Here is an antibody Fv, a heavy and a light chain, set against a HEPN domain-containing protein from a Euryarchaeota archaeon. How does it sit, and what happens when its residues change? Everything here, structures and outcomes alike, is computed by a structural model: plausible, but not measured. Residues are numbered sequentially along each chain.

Target sequence: MAIRPETKVWWGQAQRDFAIARLTHGERAYDAAVFFCEQASQKALKALILHRTAKMPPRIHNLPELGRLVGVPAKLSRFLAELQPHYIRTRYPDAAGAVTNKIYDGRLSLHFQRGTEKVLDWVRSRLR

Starting design: VH: EVQLVESGGGLVQPKGSLKLSCATSGFTFSEHFMHWVRQAPGKDLEWVARIINNPYFYATYYAASVKDRITISRDDSQSMLYLEMNSLRSEDTAMYYCVRDVFLDFSLPMDFWGQGTTLTVSS VL: EIQMTQTTSSLSASLGDRVTISCRASQDINNYLNWYQQQPDGAVKLLIYYASNLYSGVPSRFSGSGSGTDYSLTITNLEQEDIATYFCQQDYFSRVTFGGGTKLEIK

A model of the two together, with the target as the first chain:
């Protein structure tokens, strides 16, 4: 496996965040699960940027932009755009408490988990 | 070489308490999630609890059958895993295994298991 | 809670045979399914993770398949060392459950 140590760190953190998304979903903390889906997607895309450029990933939090930089397929680009608004909403759970509870249910959490898994699978195939 | 060595089992009265220990070596303990799994005589494996590592605030997860009676904890400085059990019942009689997770392809399989320690709750 | 069912509790086969052990989940577990071998002395080894991935050091005669609620472990060219009990285990969400096990005996 010819993956640089720095890339392994970013990729490993993406995998751990995704595992935590599944665990938090199991405890019905659906807003937290979506938070970790966004984190996992972001870190996976940054791992791929680091892999290709050998330079520190940009300090960009815009998922569609990160996806564009690595050339994700159109279906994944639409998913990243769908996930992007939750970057802010999940970071302020107290401020969006009632709205967060009504927006984030098990079905929506699973939707983002399935899409995030596809993003991670796609990145994994490009890290080889 | 990875080693997981359980201790602290024995004979305990109903409604009693016991604390199991697991001494670990041969790996970076602080980087792993850990479990306790038990097996009653002649019965199936039963997951008891999981504890996450520091970056995720040592979050804990319990089987419904043991919730509120059992506490999983860890000491990363000593590479130790613990299981504190209270209000013991006869159905808690089992071999208790200390178990390590590993991160593989988004999965958290249990790749190393200790030899186990036996807890017997007298009737 | 997700229940895992292995309907075959005991299986007998000859050396060199091919056997398949089945495991059914009470709901879709999205391939978060692992297989373990428990030796007669109690030692447990990981065989397969995420439904179909072979764990490092496990012989290639072991394989996993399935999706959704239905999963299988296949062992080809059975050897004497394969005498063991085989457990499936789901790891989809926060709570882990095991199947009841399938004891494999070789004639």
């Amino acid at each position: 496996m010819a993956i640089r140590p720095e890339t392994k760190v970013w990729w490993g953190q993406a995998q751990r965040d995704f595992a935590i998304a599944r665990l938090t979903h199991g405890e019905r903390a659906y807003d937290a699960a979506v938070f970790f889906c966004e984190q996992a997607s972001q870190k996976a895309l940054k791992a791929l940027i680091l892999h290709r450029t050998a330079k520190m990933p940009p300090r960009i939090h815009n998922l569609p932009e990160l996806g564009r930089l690595v050339g994700v397929p159109a279906k994944l680009s639409r998913f990243l755009a769908e996930l992007q608004p939750h970057y802010i909403r999940t970071r302020y759970p107290d401020a969006a408490g009632a709205v967060t509870n009504k927006i984030y249910d098990g079905r929506l959490s699973l939707h983002f988990q399935r899409g995030t898994e596809k993003v991670l699978d796609w990145v994994r195939s490009r890290l080889r | 070489e990875v080693q997981l060595v359980e201790s602290g089992g024995g004979l305990v009265q109903p409604k009693g308490s016991l604390k199991l220990s697991c001494a670990t070596s041969g790996f970076t303990f602080s980087e792993h999630f850990m479990h306790w799994v038990r097996q009653a005589p002649g019965k199936d494996l039963e997951w008891v609890a999981r504890i996450i590592n520091n970056p995720y605030f040592y979050a804990t997860y319990y089987a419904a059958s043991v919730k509120d009676r059992i506490t999983i904890s860890r000491d990363d400085s000593q590479s130790m895993l613990y299981l504190e059990m209270n209000s013991l019942r006869s159905e808690d009689t089992a071999m208790y295994y200390c178990v390590r997770d590993v991160f593989l392809d988004f999965s958290l399989p249990m790749d190393f298991w200790g030899q186990g320690t036996t807890l017997t709750v007298s009737s | 809670e997700i229940q895992m069912t292995q309907t075959t509790s005991s299986l007998s086969a000859s050396l060199g045979d091919r056997v398949t052990i089945s495991c059914r989940a009470s709901q879709d577990i999205n391939n978060y399914l692992n297989w373990y071998q428990q030796q007669p002395d109690g030692a447990v080894k990981l065989l397969i993770y995420y439904a179909s991935n072979l764990y490092s050091g496990v012989p290639s005669r072991f394989s996993g398949s399935g999706s959704g609620t239905d999963y299988s472990l296949t062992i080809t060219n059975l050897e004497q060392e394969d005498i063991a009990t085989y457990f499936c285990q789901q790891d989809y969400f926060s709570r882990v459950t095991f199947g009841g096990g399938t004891k494999l005996e070789i004639k």

The antibody lies across target helices. At the centre of the modelled interface is heavy F106, in CDR-H3, packed among target W11, Q15, F18, E117, L120, D121 and R124. Beside it, heavy D105 forms a salt bridge with target R124. Heavy Y56, in CDR-H2, covers target R16, I20 and F36 and hydrogen-bonds to D17. The light chain borders target R22, L23, G26, E27 and E117, mostly through CDR-L3.

Each variant below is compared with the running best, which at first is this starting design.

## Light Y32→H with light S94→D

Problem: Light Y32, in CDR-L1, packs on target R22 and hydrogen-bonds to E117. Light S94, in CDR-L3, packs on target L23, G26 and E27 and hydrogen-bonds to E27. What is your verdict on Y32→H plus S94→D: a help, a hindrance, or neither for predicted binding?

Solution: A hindrance, by prediction; the running best stays. H32 keeps both of the tyrosine's contacts. D94 still packs on L23 and G26 but loses E27, and heavy F106 loses Q15. A likely reason is that aspartate and target E27 are both negative and repel.

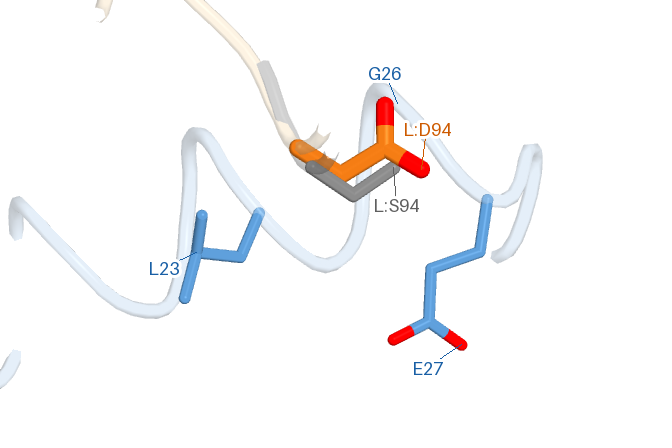
Light S94→D near target L23, G26 and E27, with the old side chain in gray, the new one in orange and the target in blue. Throughout, dashed lines are the polar contacts of just the one model drawn; some don't hold up in repeat predictions, and the text doesn't count them.

## Heavy R50→T with heavy Y56→P

Problem: Both residues sit in CDR-H2. Heavy R50 packs on target L23; heavy Y56 packs on R16, I20 and F36 and hydrogen-bonds to D17. If the binder carried R50→T and Y56→P, would its predicted binding get stronger?

Solution: No, it is expected to weaken, and by a large margin. The running best is unchanged. The model places neither new side chain with confidence, so their contacts stay unknown. Still, proline has no aromatic ring or hydroxyl with which to replace what tyrosine offers, which probably contributes.

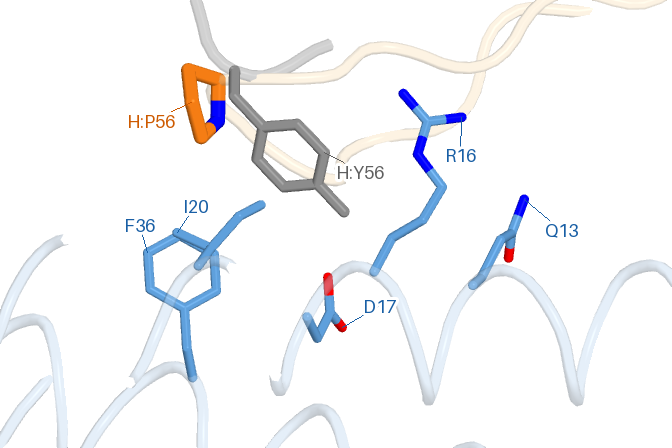
Heavy Y56→P, with target Q13, R16, D17, I20 and F36 drawn.

## Heavy F106→Y with light S94→K

Problem: Heavy F106 fills the central patch described above, and its backbone hydrogen-bonds to target R22. Light S94 touches L23, G26 and E27. Only variants that improve predicted binding are worth pursuing. Does F106→Y plus S94→K qualify?

Solution: It doesn't; predicted binding falls far, and the running best stands. Yet much looks favourable. Y106 keeps most of the packing, losing R124, and its side chain adds hydrogen bonds to D121 and to the backbone of L120 and D121. K94 forms a salt bridge with E27. The visible cost is that light F93 no longer packs on R22 or L110, which hardly seems enough to explain so large a drop.

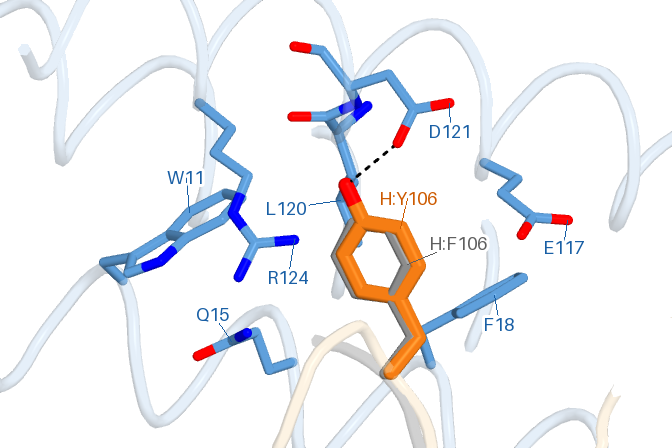
Heavy F106→Y among target W11, Q15, F18, E117, L120, D121 and R124.

## Heavy Y56→M with light Y50→V

Problem: Heavy Y56 packs on target R16, I20 and F36 and bonds to D17. Light Y50, in CDR-L2, hydrogen-bonds to E117. Does the binder bind the target better, by prediction, with Y56→M and Y50→V?

Solution: No, far worse in the model, so the running best is kept. Neither M56 nor V50 makes a steady target contact, and a new contact between heavy F33 and L23 does not compensate. Neither replacement has a hydroxyl, so the hydrogen bonds to D17 and E117 cannot be remade, a likely part of the loss.

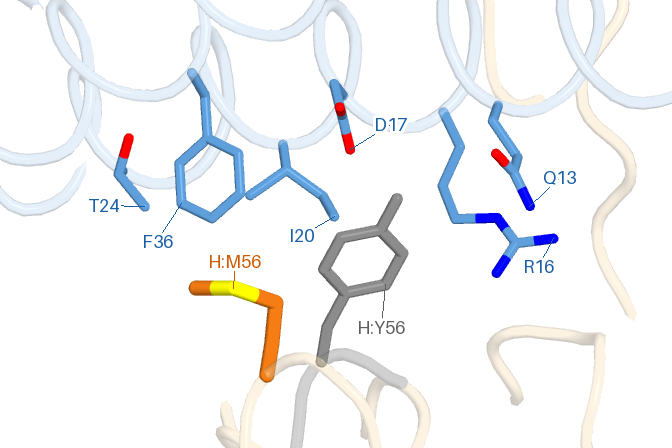
Heavy Y56→M, with target Q13, R16, D17, I20, T24 and F36 drawn.

## Heavy L108→D with light Y92→W

Problem: Heavy L108, in CDR-H3, packs on target A19. Light Y92, in CDR-L3, reaches R22 through a backbone hydrogen bond. Are L108→D and Y92→W together a help, a hindrance, or neither for predicted binding?

Solution: A hindrance, the model says, and the running best remains. D108 gains a salt bridge with R22, W92 keeps its backbone bond and adds packing on L110, and the backbone of heavy D105 bonds to Q15. Against that, heavy F106 loses W11, Q15 and R124. The new charge probably does not repay the hydrophobic packing given up.

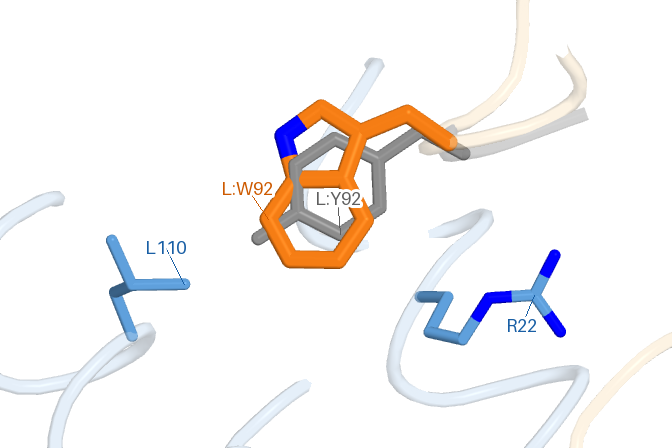
Light Y92→W beside target R22 and L110.

## Heavy N53→D with heavy F57→N

Problem: These CDR-H2 residues make no steady contact with the target. If the binder carried N53→D and F57→N, would its predicted binding get stronger?

Solution: Yes, it is predicted to get stronger, and both substitutions carry forward into a new running best. D53 forms a salt bridge with target R16; N57 still touches nothing steadily. Opposite charges meeting at R16 is the likely reason, though no variant separates the two changes.

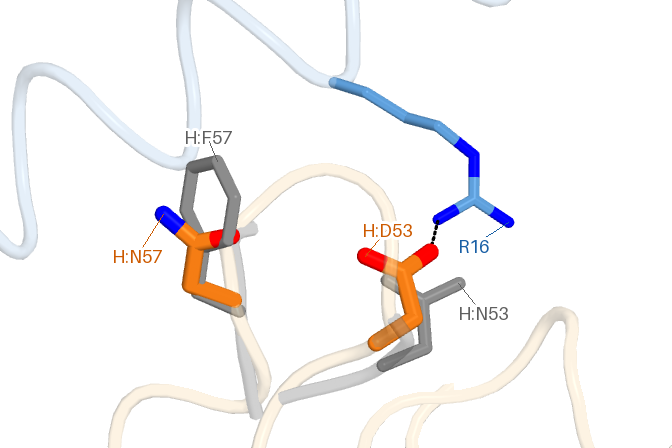
Heavy N53→D and heavy F57→N, with target R16 drawn.

## Heavy I52→V with heavy F103→V

Problem: Heavy I52, in CDR-H2, now only grazes target I20 and L23. Heavy F103, in CDR-H3, packs on R16. Does I52→V plus F103→V qualify as a variant that improves predicted binding?

Solution: It qualifies; predicted binding goes up, and both substitutions join the running best. V52 packs on I20, V103 packs on Q15 instead of R16, and heavy L108 gains L23. Perhaps the smaller side chains let their neighbours settle closer, but the pair cannot be split.

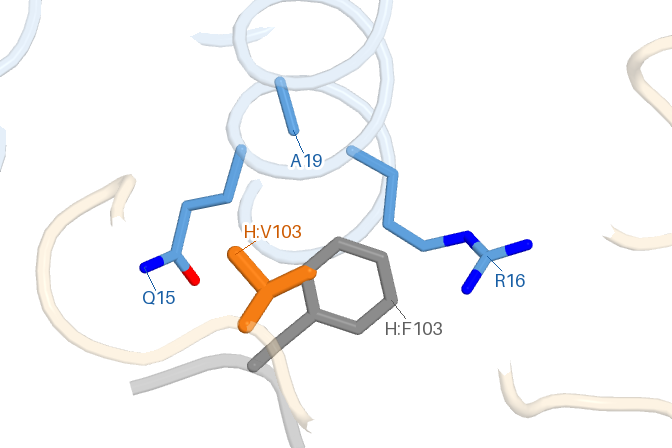
Heavy F103→V near target Q15, R16 and A19.

## Heavy F106→T with light Y32→S

Problem: Heavy F106 still holds its broad central patch and its backbone bond to target R22. Light Y32 packs on R22 and hydrogen-bonds to E117. Does the binder bind better, by prediction, with F106→T and Y32→S?

Solution: No, worse in the model; the running best holds. T106 keeps the backbone bond but packs only on F18. S32 hydrogen-bonds to R22, light F93 loses its packing there, and the backbone of heavy D105 bonds to Q15. Threonine is probably too small to cover what phenylalanine covers.

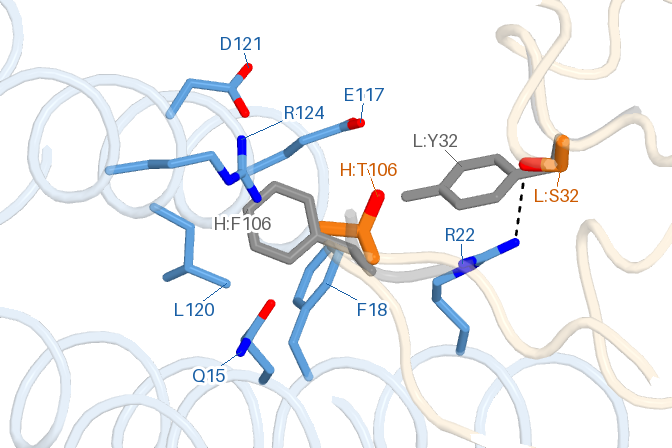
Heavy F106→T and light Y32→S, with target Q15, F18, R22, E117, L120, D121 and R124 drawn.

## Heavy D53→E with light Y92→R

Problem: Heavy D53 holds its salt bridge with target R16, and light Y92 its backbone bond to R22. Give a verdict on D53→E plus Y92→R: a help, a hindrance, or neither?

Solution: Neither, really, according to the prediction, and the running best is not replaced. E53 keeps the salt bridge and R92 the backbone bond, while heavy E31 loses a backbone bond to R16. Glutamate carries the same charge as aspartate, which fits the flat result.

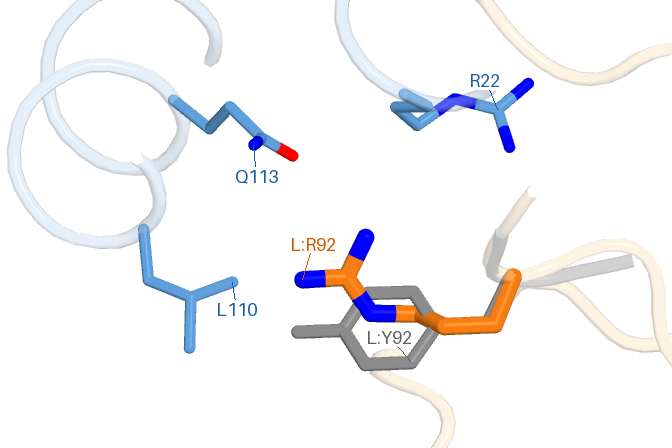
Light Y92→R, with target R22, L110 and Q113 drawn.

## Heavy D105→I with light F93→L

Problem: Heavy D105 packs on target R124 and forms a salt bridge with it. Light F93 packs on R22, H25 and G26. Would predicted binding get stronger with D105→I and F93→L?

Solution: No, it is expected to stay about the same, so the running best stays too. I105 still packs on R124, without the salt bridge, and its backbone bonds to Q15. L93 keeps only G26, and heavy F106 loses W11, Q15 and R124. The contacts suggest a loss that the prediction does not show; they leave the flat result unexplained.

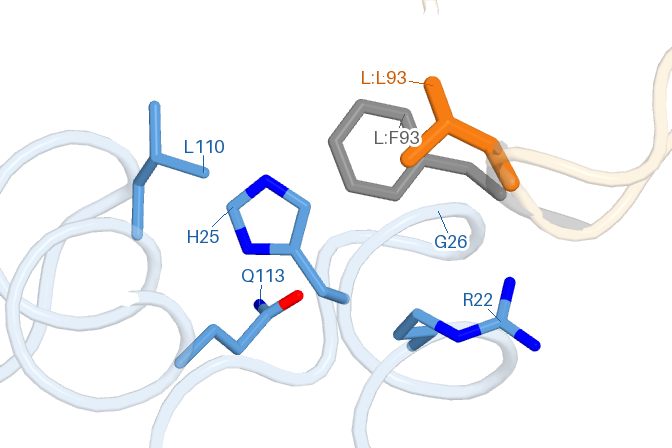
Light F93→L, with target R22, H25, G26, L110 and Q113 drawn.

## Heavy V52→I with light F93→V

Problem: Heavy V52 packs on target I20; light F93 packs on R22, H25 and G26. Does V52→I plus F93→V earn its place by improving predicted binding?

Solution: It doesn't; predicted binding drops sharply, and the running best stands. I52 still packs on I20, but V93 makes no steady contact. Valine is smaller than phenylalanine and may fall short of the target, though that alone may not account for so large a drop.

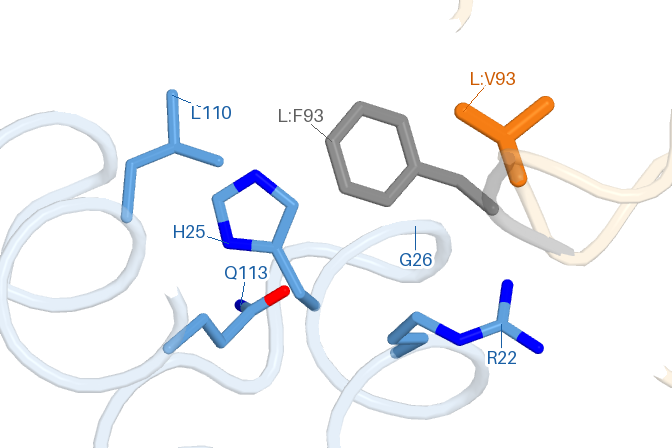
Light F93→V, with target R22, H25, G26, L110 and Q113 drawn.

## Heavy R50→Y with heavy D105→L

Problem: Heavy R50 packs on target L23, and heavy D105 pairs with R124. Does the binder bind the target better, by prediction, with R50→Y and D105→L?

Solution: No, worse by the model's reckoning; the running best survives. Y50 still packs on L23. L105 packs on R124 without a salt bridge, its backbone bonds to Q15, and heavy F106 loses W11, Q15 and R124. D105→I brought the same changes around F106 with a flat result, so losing arginine's charge at position 50 may matter here.

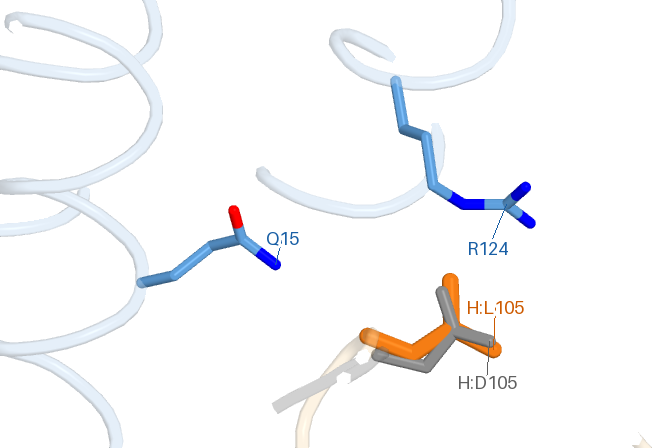
Heavy D105→L beside target Q15 and R124.

## Heavy E31→W with light Y50→R

Problem: Heavy E31, in CDR-H1, bonds to target R16 through its backbone. Light Y50 hydrogen-bonds to E117. Are E31→W and Y50→R a help, a hindrance, or neither?

Solution: Neither, as predicted, and the running best is kept. W31 retains the backbone bond, and R50 turns the hydrogen bond into a salt bridge with E117. Heavy D105, however, now lies close to D121, and that meeting of like charges may offset the gain.

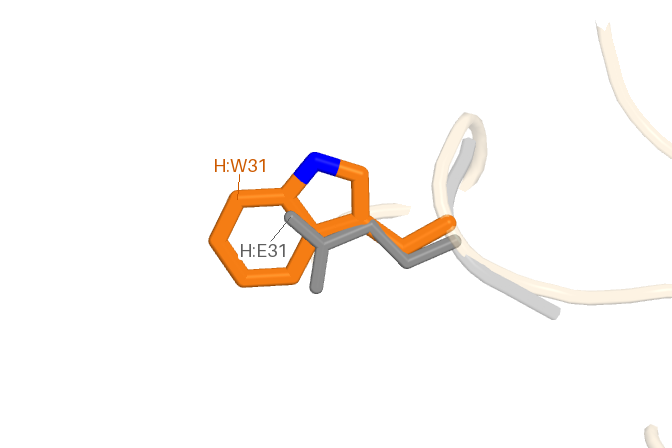
Heavy E31→W, where no target residue is close enough to be drawn.

## Heavy D105→N with light F93→G

Problem: Heavy D105 has its salt bridge with target R124, and light F93 its packing on R22, H25 and G26. If the binder carried D105→N and F93→G, would predicted binding get stronger?

Solution: No, it is predicted to stay about the same; the running best does not change. N105 only brushes Q15 and R124, G93 only brushes L23, and heavy F106 loses R124. Light R95, though, gains a salt bridge with E27, which may make up for the losses.

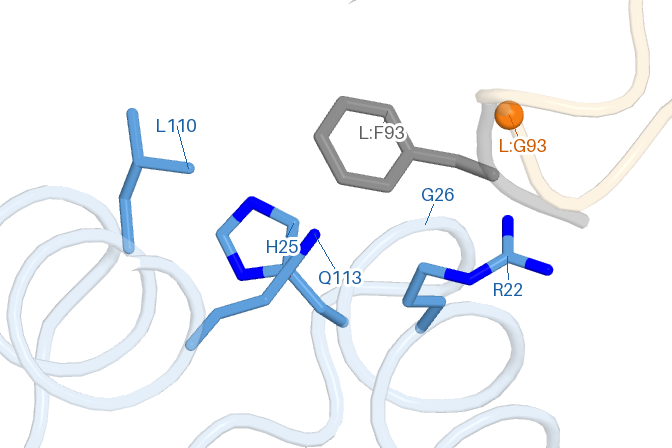
Light F93→G, with target R22, H25, G26, L110 and Q113 drawn.

## Heavy D105→E with heavy F106→Y

Problem: Heavy D105 pairs with target R124, and heavy F106 fills the central patch. Does D105→E plus F106→Y qualify as an improvement in predicted binding?

Solution: It doesn't; predicted binding is flat, and the running best stays. E105 keeps the salt bridge and packing. Y106 loses packing on D121 and R124, but its side chain bonds to D121 and to the backbone of L120 and D121. Light Y32 loses its bond to E117. The tyrosine's new polar contacts may roughly balance what is lost.

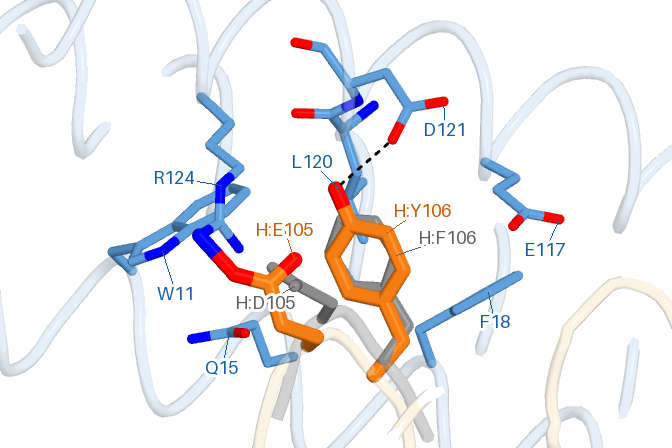
Heavy D105→E and heavy F106→Y, with target W11, Q15, F18, E117, L120, D121 and R124 drawn.

## What the target wants

The overall best is the starting design plus heavy N53→D, F57→N, I52→V and F103→V, and it is predicted to bind better than the start.

Final design: VH: EVQLVESGGGLVQPKGSLKLSCATSGFTFSEHFMHWVRQAPGKDLEWVARIVDNPYNYATYYAASVKDRITISRDDSQSMLYLEMNSLRSEDTAMYYCVRDVVLDFSLPMDFWGQGTTLTVSS VL: EIQMTQTTSSLSASLGDRVTISCRASQDINNYLNWYQQQPDGAVKLLIYYASNLYSGVPSRFSGSGSGTDYSLTITNLEQEDIATYFCQQDYFSRVTFGGGTKLEIK

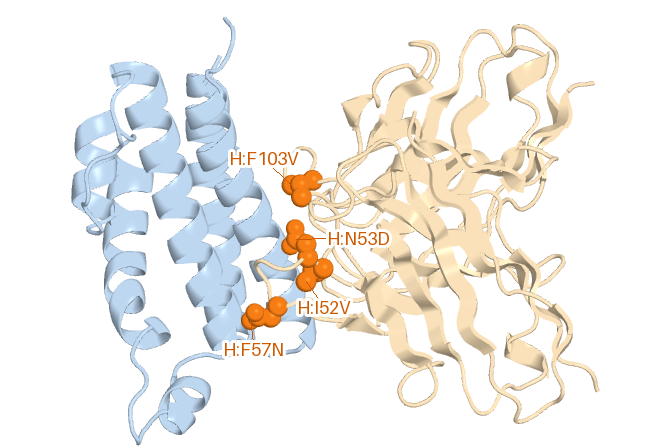
The whole final complex, target pale blue and binder pale orange, with the side chains that differ from the start as orange spheres.

What do the predictions favor? At the centre, a large aromatic at heavy 106: threonine comes with a loss, while tyrosine is flat in one pairing and far worse in another. At heavy 56, they favor keeping tyrosine, whose ring packs on target R16, I20 and F36 while it also bonds to D17; both variants that replace it fall far.

Facing target R16, an acid at heavy 53 suits, and aspartate and glutamate look interchangeable. Small valines at heavy 52 and 103 arrive with a gain, as a pair. Heavy 50 seems best left as arginine and heavy 108 as a hydrophobic residue, though their replacements were only tried alongside others. Heavy 105 is more forgiving than its salt bridge with R124 suggests.

On the light chain, serine at 94 is the safer choice beside target E27, and tyrosine at 32 beside R22 and E117. Light 50 accepts arginine opposite E117, but valine there accompanies a large loss. Light 92 makes its lasting contact through its backbone, so its side chain may be freer to vary. Light 93 is unsettled: leucine and glycine come out flat, valine far worse.

What should be avoided? Shrinking the central aromatic, stripping the ring and hydroxyl from heavy 56, and placing a negative charge beside target E27. Nor should a new salt bridge be trusted by itself, since several appear in variants predicted to be no better, or worse. Most substitutions were tried in pairs, so these lessons are leanings, not proofs.